User: How does an antibody grip a surface crowded with acidic side chains, where a few basic ones and small nonpolar patches lie in between? That is the problem at this site on a phage tail assembly protein from Bacillales.

The target sequence: MPALQKEATATTNDGLVITFKKPYPFEGKEYTEVNLSQLEQLSGEDMIETDRIFQSEGNFAPVPEMTFAYACILAARASDKPIEFFKGLPLKESVKLKNMVMGFLNN

The starting antibody Fv: VH: QVQLVQSGAEVKKPGASVKVSCKASGYDFTSGYIHWVRQAPGQGLEWMGYIDPKYGMTKYNEKFRGKATMTSDTSASTAYMELSSLRSDDTAVYYCARSRNPEFGMDYWGQGTTVTVSS VL: DIVMTQSPSTLSASVGDRVTITCKASQDINDELAWYQQKPGKAPKLLISDATSLESGVPSRFSGSGSGTEFTLTISSLQPDDFATYFCQQIYGISKTFGQGTKLEIK

Predicted starting complex, target first:
């Protein structure tokens, strides 16, 4: 891909977009999708902060990065959405989020 | 009745640090976000970052990463912003401002804290 | 970062005039734009959220329009209290960038 197009592909990675089956209402707005392409821009410092928040919420797991709670925190760091946005997703969408984040970290 | 009251003006030498406070009242401090915005003399507004006091989660404008440190004390309903390694071009008014989440405008602002850096 | 460009930089007008200030985003930000008013020595005051939603207590002579990349703040009949500097801010991205400001002066 040309160097000029790097910016465009960084903003439109379909593999890191969750499309909702029904519009999701959150704090007076409706959402049909959430874009998590910024996961590719995060660093180890974001992982450290995610671990800190995970633990400060009283979460304990042998493999934190396989939990939904961890996925919500990391998604909030990779987007302009608050953690509550992700925690409030319908269950089927929550499973999509968890699987996407786990798949990203394992790739 | 929402109010954000900032600490007083500061005069600092280059290389020093400054910590500005922002005390919130009239709402549940953990229900909103505290942003920091600077305005150099005669200049526009520059967004520095925010803190979500409920989780202690921060986001920084990359220009200020490593320069600014945003913290909060929920028991005191107070947000803090510390600037390190001050330079003369850090002279500005620093505002705190609240939003109910990052996708909303900043509906309440502190009065501003003037930080002057001179040798 | 998403660059916000305001025009004009300075606008001279008389009481009773209708004025329009434009803000242009470097990418599509949907309707996620805020407008602020700032008087000398004072903190900014939020006028409009989400491009068009007037904040409580803001006079109805203020209105906002636009979506995507081009947004407009309109004051239908200027009052003496309206001479100030106006800023737009995109609230779409993680970094919440402001326009450079438009100073509205008495003609």
């Amino acid at each position: 891909m040309p160097a000029l197009q790097k910016e465009a592909t960084a903003t439109t990675n379909d593999g890191l977009v969750i499309t909702f089956k029904k519009p999701y209402p959150f704090e007076g707005k409706e959402y049909t999708e959430v874009n998590l392409s910024q996961l590719e821009q995060l660093s180890g410092e974001d992982m450290i902060e995610t671990d800190r928040i995970f633990q400060s919420e009283g979460n304990f797991a042998p493999v934190p990065e396989m939990t939904f709670a961890y996925a919500c925190i990391l998604a909030a760091r990779a987007s302009d959405k608050p953690i509550e946005f992700f925690k409030g997703l319908p269950l089927k969408e929550s499973v999509k989020l968890k699987n996407m984040v786990m798949g990203f970290l394992n790739n | 009745q929402v109010q954000l009251v900032q600490s007083g003006a500061e005069v600092k030498k280059p290389g020093a640090s400054v910590k500005v406070s922002c005390k919130a009242s009239g709402y549940d401090f953990t229900s909103g976000y505290i942003h920091w915005v600077r305005q150099a003399p005669g200049q526009g507004l520059e967004w520095m970052g925010y803190i979500d006091p409920k989780y202690g989660m921060t986001k920084y404008n990359e220009k200020f990463r490593g320069k600014a440190t945003m913290t909060s004390d929920t028991s005191a309903s107070t947000a803090y912003m510390e600037l390190s390694s001050l330079r003369s071009d850090d002279t500005a008014v620093y505002y705190c401002a609240r939003s109910r989440n990052p996708e909303f405008g900043m509906d309440y602002w502190g009065q501003g804290t003037t930080v002057t850096v001179s040798s | 970062d998403i660059v916000m460009t305001q025009s004009p930089s300075t606008l001279s007008a008389s009481v009773g005039d209708r004025v329009t200030i434009t803000c242009k985003a470097s990418q599509d930000i949907n309707d996620e734009l805020a407008w602020y008013q700032q008087k000398p020595g004072k903190a900014p005051k939020l006028l409009i959220s989400d491009a068009t939603s007037l904040e409580s207590g803001v006079p109805s002579r203020f209105s906002g329009s636009g979506s995507g990349t081009e947004f407009t703040l309109t004051i239908s009949s200027l009052q003496p209290d309206d001479f100030a500097t106006y800023f737009c801010q995109q609230i779409y991205g993680i970094s919440k960038t402001f326009g450079q400001g438009t100073k509205l002066e008495i003609k």

Reply: It has to cover the nonpolar patches while finding partners for the charges it takes out of water. All structures and binding effects here come from computation, not measurement.

H: and L: mark the antibody's heavy and light chains, and residues without a prefix belong to the target. Numbering runs sequentially along each chain and follows no antibody scheme. At the start, CDR-H2 lies against the helical residues I53, A76, I83 and E84, while CDR-H3 reaches E27, K29, Y31 and the loop around D80. Each design is built on the best so far, called the reference, and compared with it.

User: What does H:E103Y+L:D50N do?

Reply: H:E103 in CDR-H3 hydrogen-bonds to K29 and Y31 and forms a salt bridge with K81, but sits near the like charge of D80. L:D50 in CDR-L2 pairs with K29. Predicted affinity is about unchanged, so the starting Fv remains the reference. The tyrosine rests against F26, Y31 and K81, and the asparagine only grazes K29, which now pairs with L:E32. New packing and less repulsion may offset the lost polar bonds.

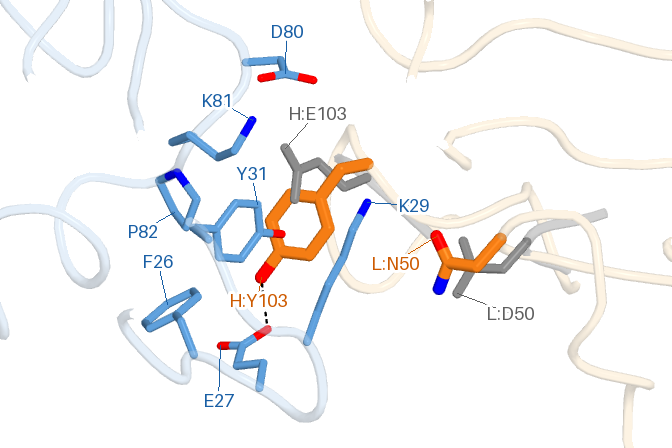
H:E103Y+L:D50N near F26, K29, Y31 and K81, with old side chains in gray, new ones in orange and target residues in blue. Dashes in these pictures mark polar contacts in a single prediction; the text counts only contacts that most of the models share.

User: And H:M57V+L:K96H?

Reply: H:M57 in CDR-H2 nestles against I53, A76 and I83, while L:K96 in CDR-L3 just reaches D80. Predicted affinity decreases. The complex cannot be modelled reliably, so the new contacts are unknown. Valine may be too short for the nonpolar patch, but either substitution could be responsible.

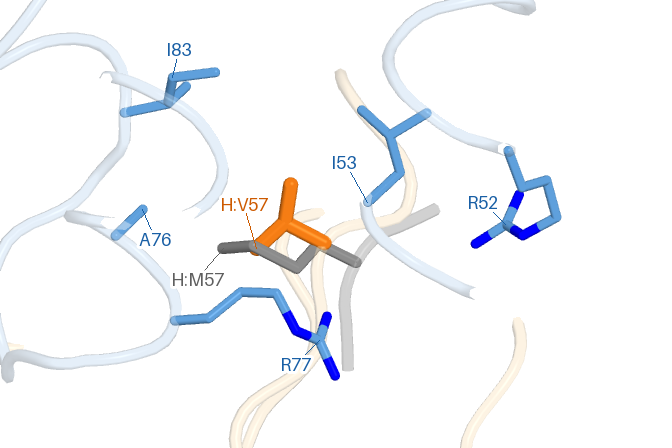
H:M57V beside the target's I53, A76 and I83.

User: What about H:Y50K?

Reply: H:Y50 in CDR-H2 has no consistent contact with the target. Predicted affinity increases greatly, and this design becomes the reference. The lysine has no stable partner either, and H:N101 loses its hydrogen bond to E27, so the contacts do not explain the gain. One possibility is that added positive charge suits this acidic surface from a distance.

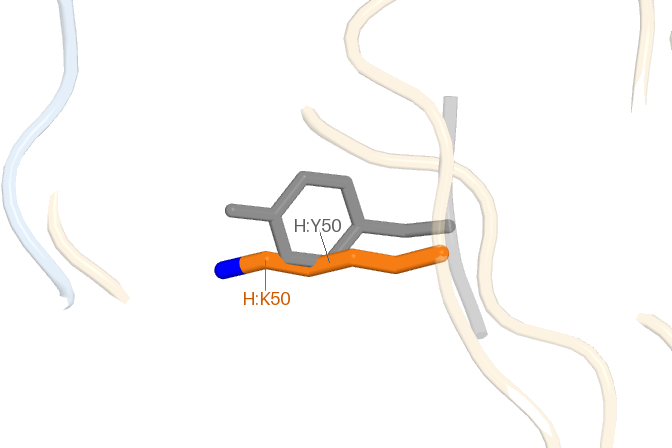
H:Y50K, with no target residue close enough to be drawn.

User: How does H:D52Y+H:P102T fare?

Reply: H:D52 in CDR-H2 lies near the like charge of E84, and H:P102 in CDR-H3 leans on F26 and E27. The pair decreases predicted affinity and is dropped. The tyrosine touches P82 and hydrogen-bonds to E84, and H:N101 regains its bond to E27, but the threonine hardly reaches E27. Lost proline packing might outweigh the gains, though the two effects cannot be separated here.

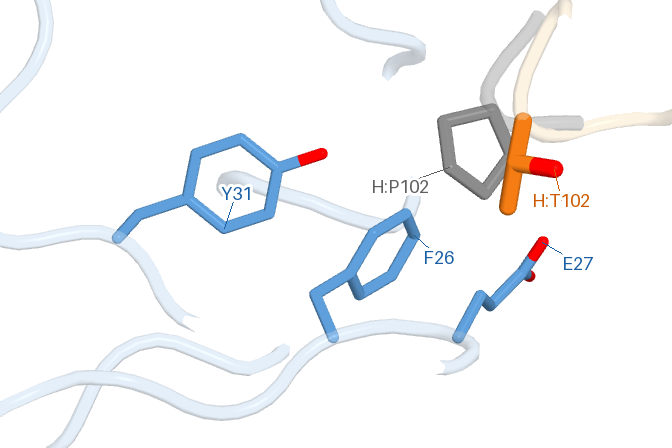
H:P102T with the target's F26, E27 and Y31.

User: What happens with H:G56E?

Reply: H:G56 in CDR-H2 hydrogen-bonds to R52 through its backbone. Predicted affinity stays about level, and the reference keeps glycine. Glutamate makes the same backbone bond and adds no salt bridge, which probably explains why its side chain matters so little.

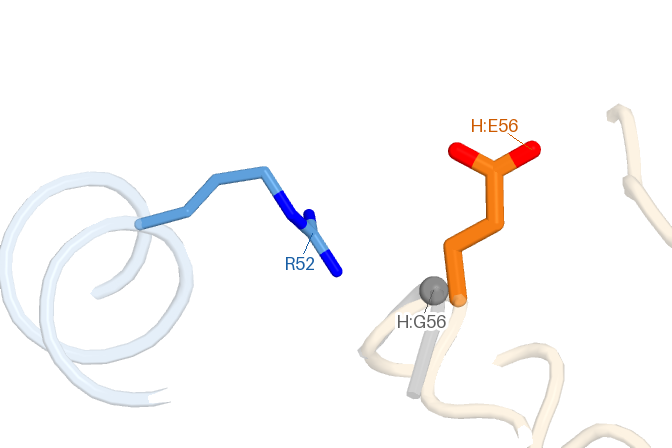
H:G56E next to the target's R52.

User: And H:Y55N+H:M57G?

Reply: H:Y55 lies against I53, E57, I83 and E84 and hydrogen-bonds to E84, while H:M57 covers I53, A76 and I83. There is a large decrease in predicted affinity, and no dependable model of the complex emerges. Removing both large side chains probably strips CDR-H2 of its hold on the two isoleucines, although the share of each is unknown.

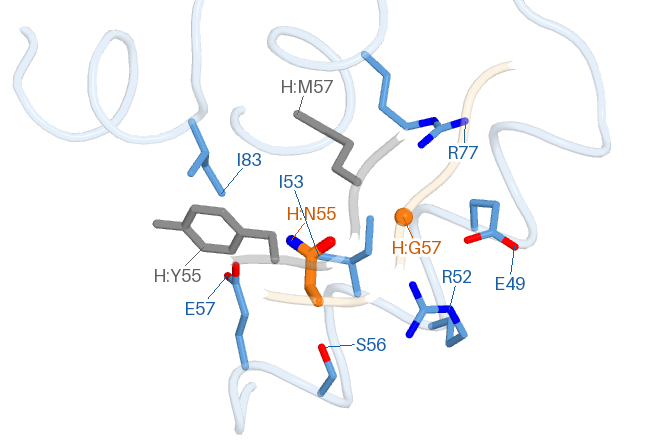
H:Y55N+H:M57G among the target's I53, E57, R77 and I83.

User: What comes of H:N101G+H:P102D?

Reply: In CDR-H3, H:N101 rests on P82, and H:P102 on F26 and E27. Predicted affinity decreases. The glycine only brushes E27. The aspartate touches P82 and bonds to the K81 backbone, but comes close to D80, and H:F104 loses its contact with K29. Charge repulsion and a floppier loop are both plausible costs.

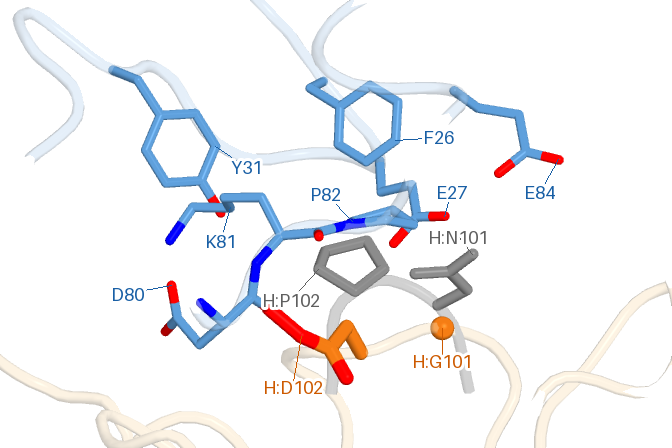
H:N101G+H:P102D near the target's E27, D80, K81 and P82.

User: What about H:P102T+H:F104P?

Reply: H:P102 contacts F26 and E27, and H:F104 lies against K29. Predicted affinity increases sharply, making this the reference, with H:Y50K carried along.

The antibody shifts on the target. H:T102 touches E27 and K29 and makes a backbone hydrogen bond to K29, while H:P104 settles on D80. H:Y33 gains a bond to the K81 backbone and H:T58 one to E49, although H:M57 and H:K59 let go of A76. Moving the proline probably reshapes CDR-H3 and reseats the whole interface, an effect that this design credits only to the pair.

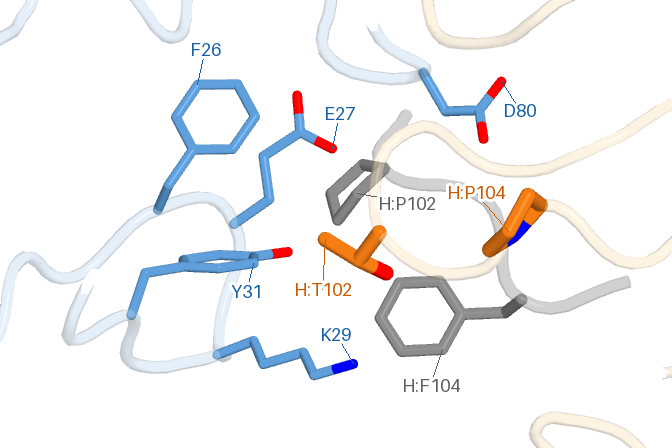
H:P102T+H:F104P with the target's F26, E27, K29 and D80.

User: How does H:T58D+H:K59Y do?

Reply: In CDR-H2, H:T58 bonds to E49 and R77 through its backbone and to E49 through its side chain. H:K59 forms a salt bridge with D46, though it sits near the positive R77. Predicted affinity decreases steeply. The aspartate now faces the like charge of E49, and the tyrosine contacts R77 and the A76 backbone but cannot replace the bridge to D46. H:E103 also loses its bridge to K29. Making this stretch more negative probably suits the acidic helix poorly.

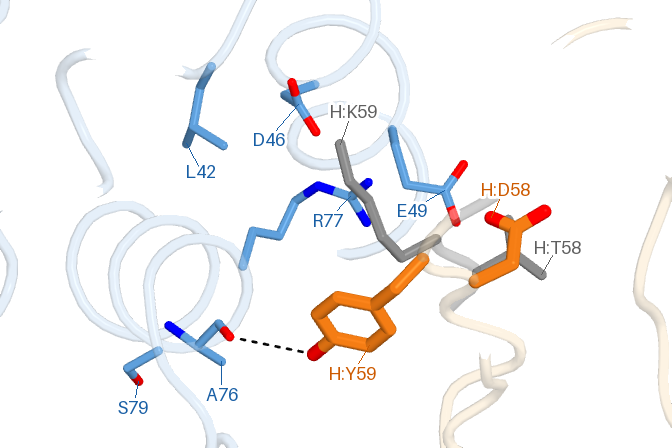
H:T58D+H:K59Y beside the target's D46, E49, A76 and R77.

User: And H:G105A+H:M106F?

Reply: Neither of these CDR-H3 residues keeps in contact with the target. Predicted affinity increases, and both substitutions join the reference. The new side chains make no lasting contact either, but H:T102 gives up E27 and its bond to K29 and gains F26. The pair may brace the loop from within, though the contacts alone give no clear reason.

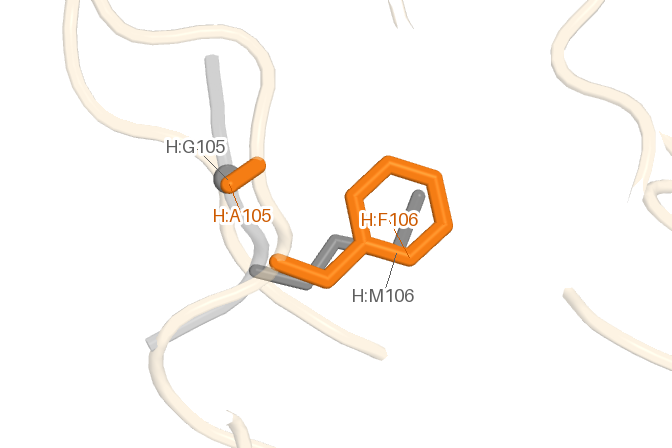
H:G105A+H:M106F, with no target residue near enough to show.

User: What if proline returns, with H:T102P?

Reply: H:T102 now sits against F26 and Y31. With the reversal, predicted affinity decreases, so threonine stays. Proline touches both rings and K81 too, but neighbouring H:N101 loses its hydrogen bond and packing with E27. This single substitution shows that threonine contributes in the present loop, perhaps because a second proline constrains the backbone unfavorably.

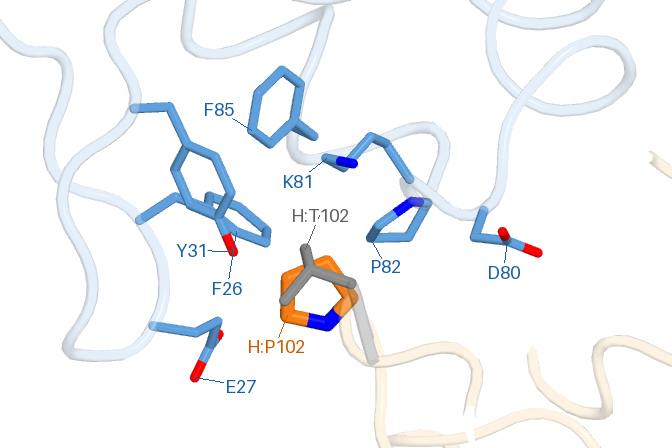
H:T102P among the target's F26, E27, Y31 and K81.

User: What does H:N101W do?

Reply: H:N101 hydrogen-bonds to E27 and lies against E27 and P82. Predicted affinity hardly moves, and the reference stands. Tryptophan covers F26 and P82, and H:T102 regains its backbone bond to K29, but H:Y33 loses its bond to K81 and H:T58 a bond to E49. The gains and losses appear to cancel.

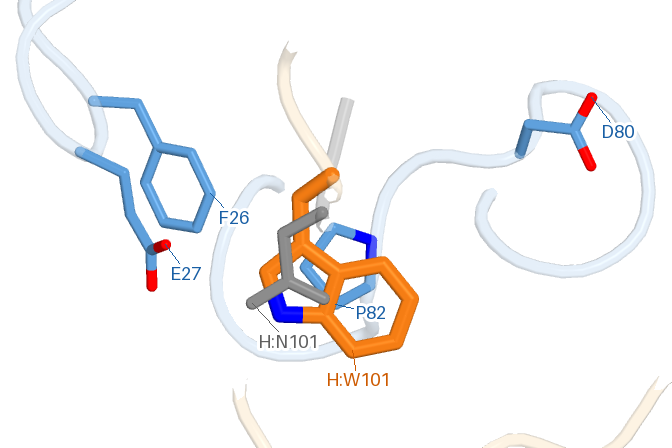
H:N101W near the target's F26, E27 and P82.

User: How about H:T102D+L:K96R?

Reply: H:T102 contacts F26 and Y31, and L:K96 by now forms a salt bridge with D80. This design decreases predicted affinity. Arginine preserves that bridge, but the aspartate only skims K29 and Y31, and H:E103 no longer pairs with K29. A carboxylate is a poor partner for aromatic faces, making it the likelier cause, though the arginine is not ruled out.

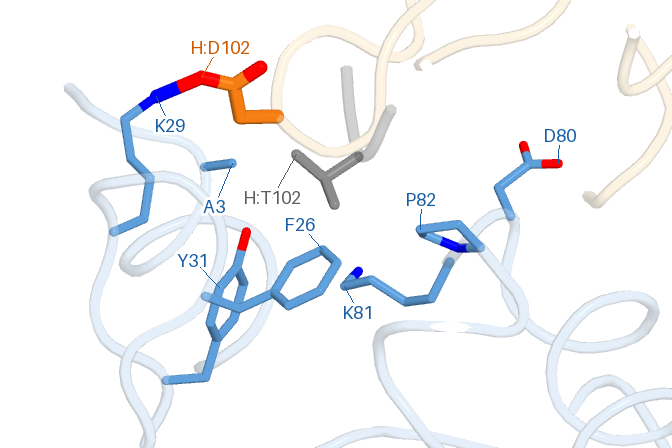
H:T102D with the target's F26, K29, Y31 and D80.

User: And H:P104I?

Reply: H:P104 rests on D80. Predicted affinity decreases greatly. Isoleucine also rests on D80, so the contacts do not account for the loss. Proline's value may lie in how its ring restricts the backbone, which another nonpolar side chain cannot reproduce.

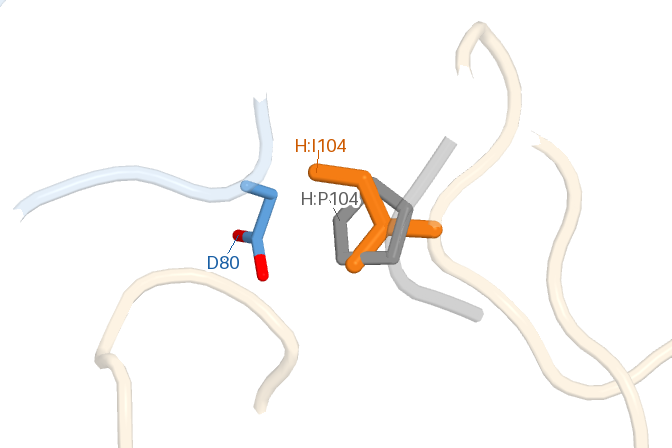
H:P104I beside the target's D80.

User: What about H:P104Y?

Reply: This replaces the same proline against D80, and the decrease in predicted affinity is again large. The antibody shifts, leaving the tyrosine in faint contact with K29. L:D50 gains a salt bridge to K29, but H:K50 loses the one it has formed with D80, H:Y33 loses its bond to K81, and H:D52 approaches the like charge of E84. Both replacements fit the idea that proline sets the loop's shape.

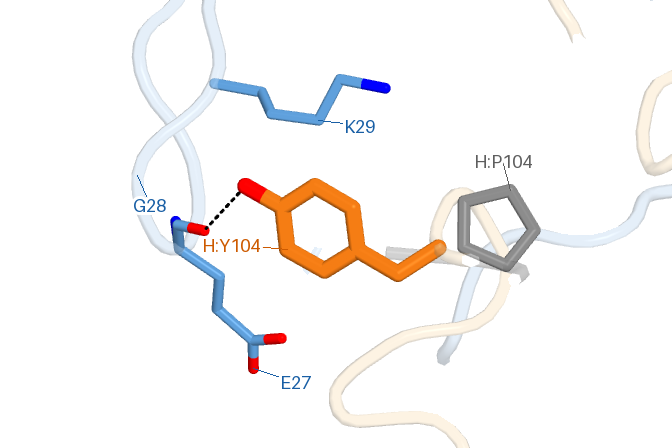
H:P104Y near the target's E27, G28 and K29, with the old antibody laid onto the new pose.

User: Which design comes out best overall?

Reply: It is H:Y50K+H:P102T+H:F104P+H:G105A+H:M106F, with the light chain unchanged. Its predicted affinity is far above that of the starting Fv, and its interface is modelled with confidence.

Its sequence: VH: QVQLVQSGAEVKKPGASVKVSCKASGYDFTSGYIHWVRQAPGQGLEWMGKIDPKYGMTKYNEKFRGKATMTSDTSASTAYMELSSLRSDDTAVYYCARSRNTEPAFDYWGQGTTVTVSS VL: DIVMTQSPSTLSASVGDRVTITCKASQDINDELAWYQQKPGKAPKLLISDATSLESGVPSRFSGSGSGTEFTLTISSLQPDDFATYFCQQIYGISKTFGQGTKLEIK

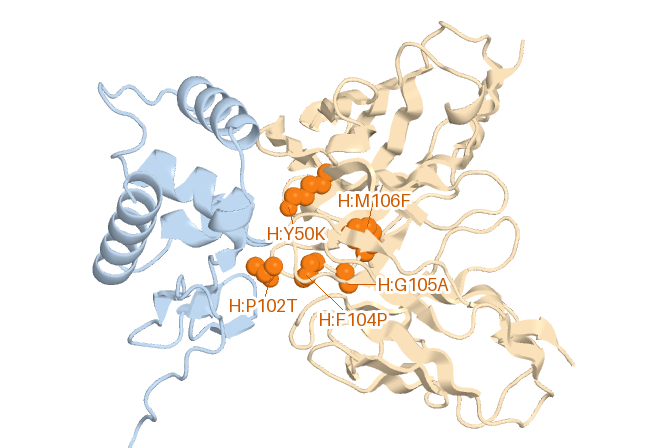
The whole final complex, with the target in pale blue, the antibody in pale orange and the side chains that differ from the start as orange spheres.

User: So what does this target want from a binder?

Reply: The predictions favor large side chains, H:Y55 and H:M57, over the nonpolar patch at I53 and I83. Around it they favor positive partners for the target's acids: H:K50 and L:K96 at D80, H:K54 at E84, H:K59 at D46 and the framework residue H:R65 at E45. The neutral hydroxyl of H:T58 serves E49.

In CDR-H3, shape seems to count as much as contact. The favored loop has H:T102 against F26 and Y31, H:E103 paired with K29 and H:P104 on D80, followed by H:A105 and H:F106. There is some latitude at H:G56, which tolerates glutamate, and at H:N101, which tolerates tryptophan.

The predictions argue against replacing H:P104 with a bulkier residue or restoring proline at H:T102. On the evidence of paired substitutions, they also disfavor shrinking H:Y55 and H:M57, and placing new acids beside E49 or D80.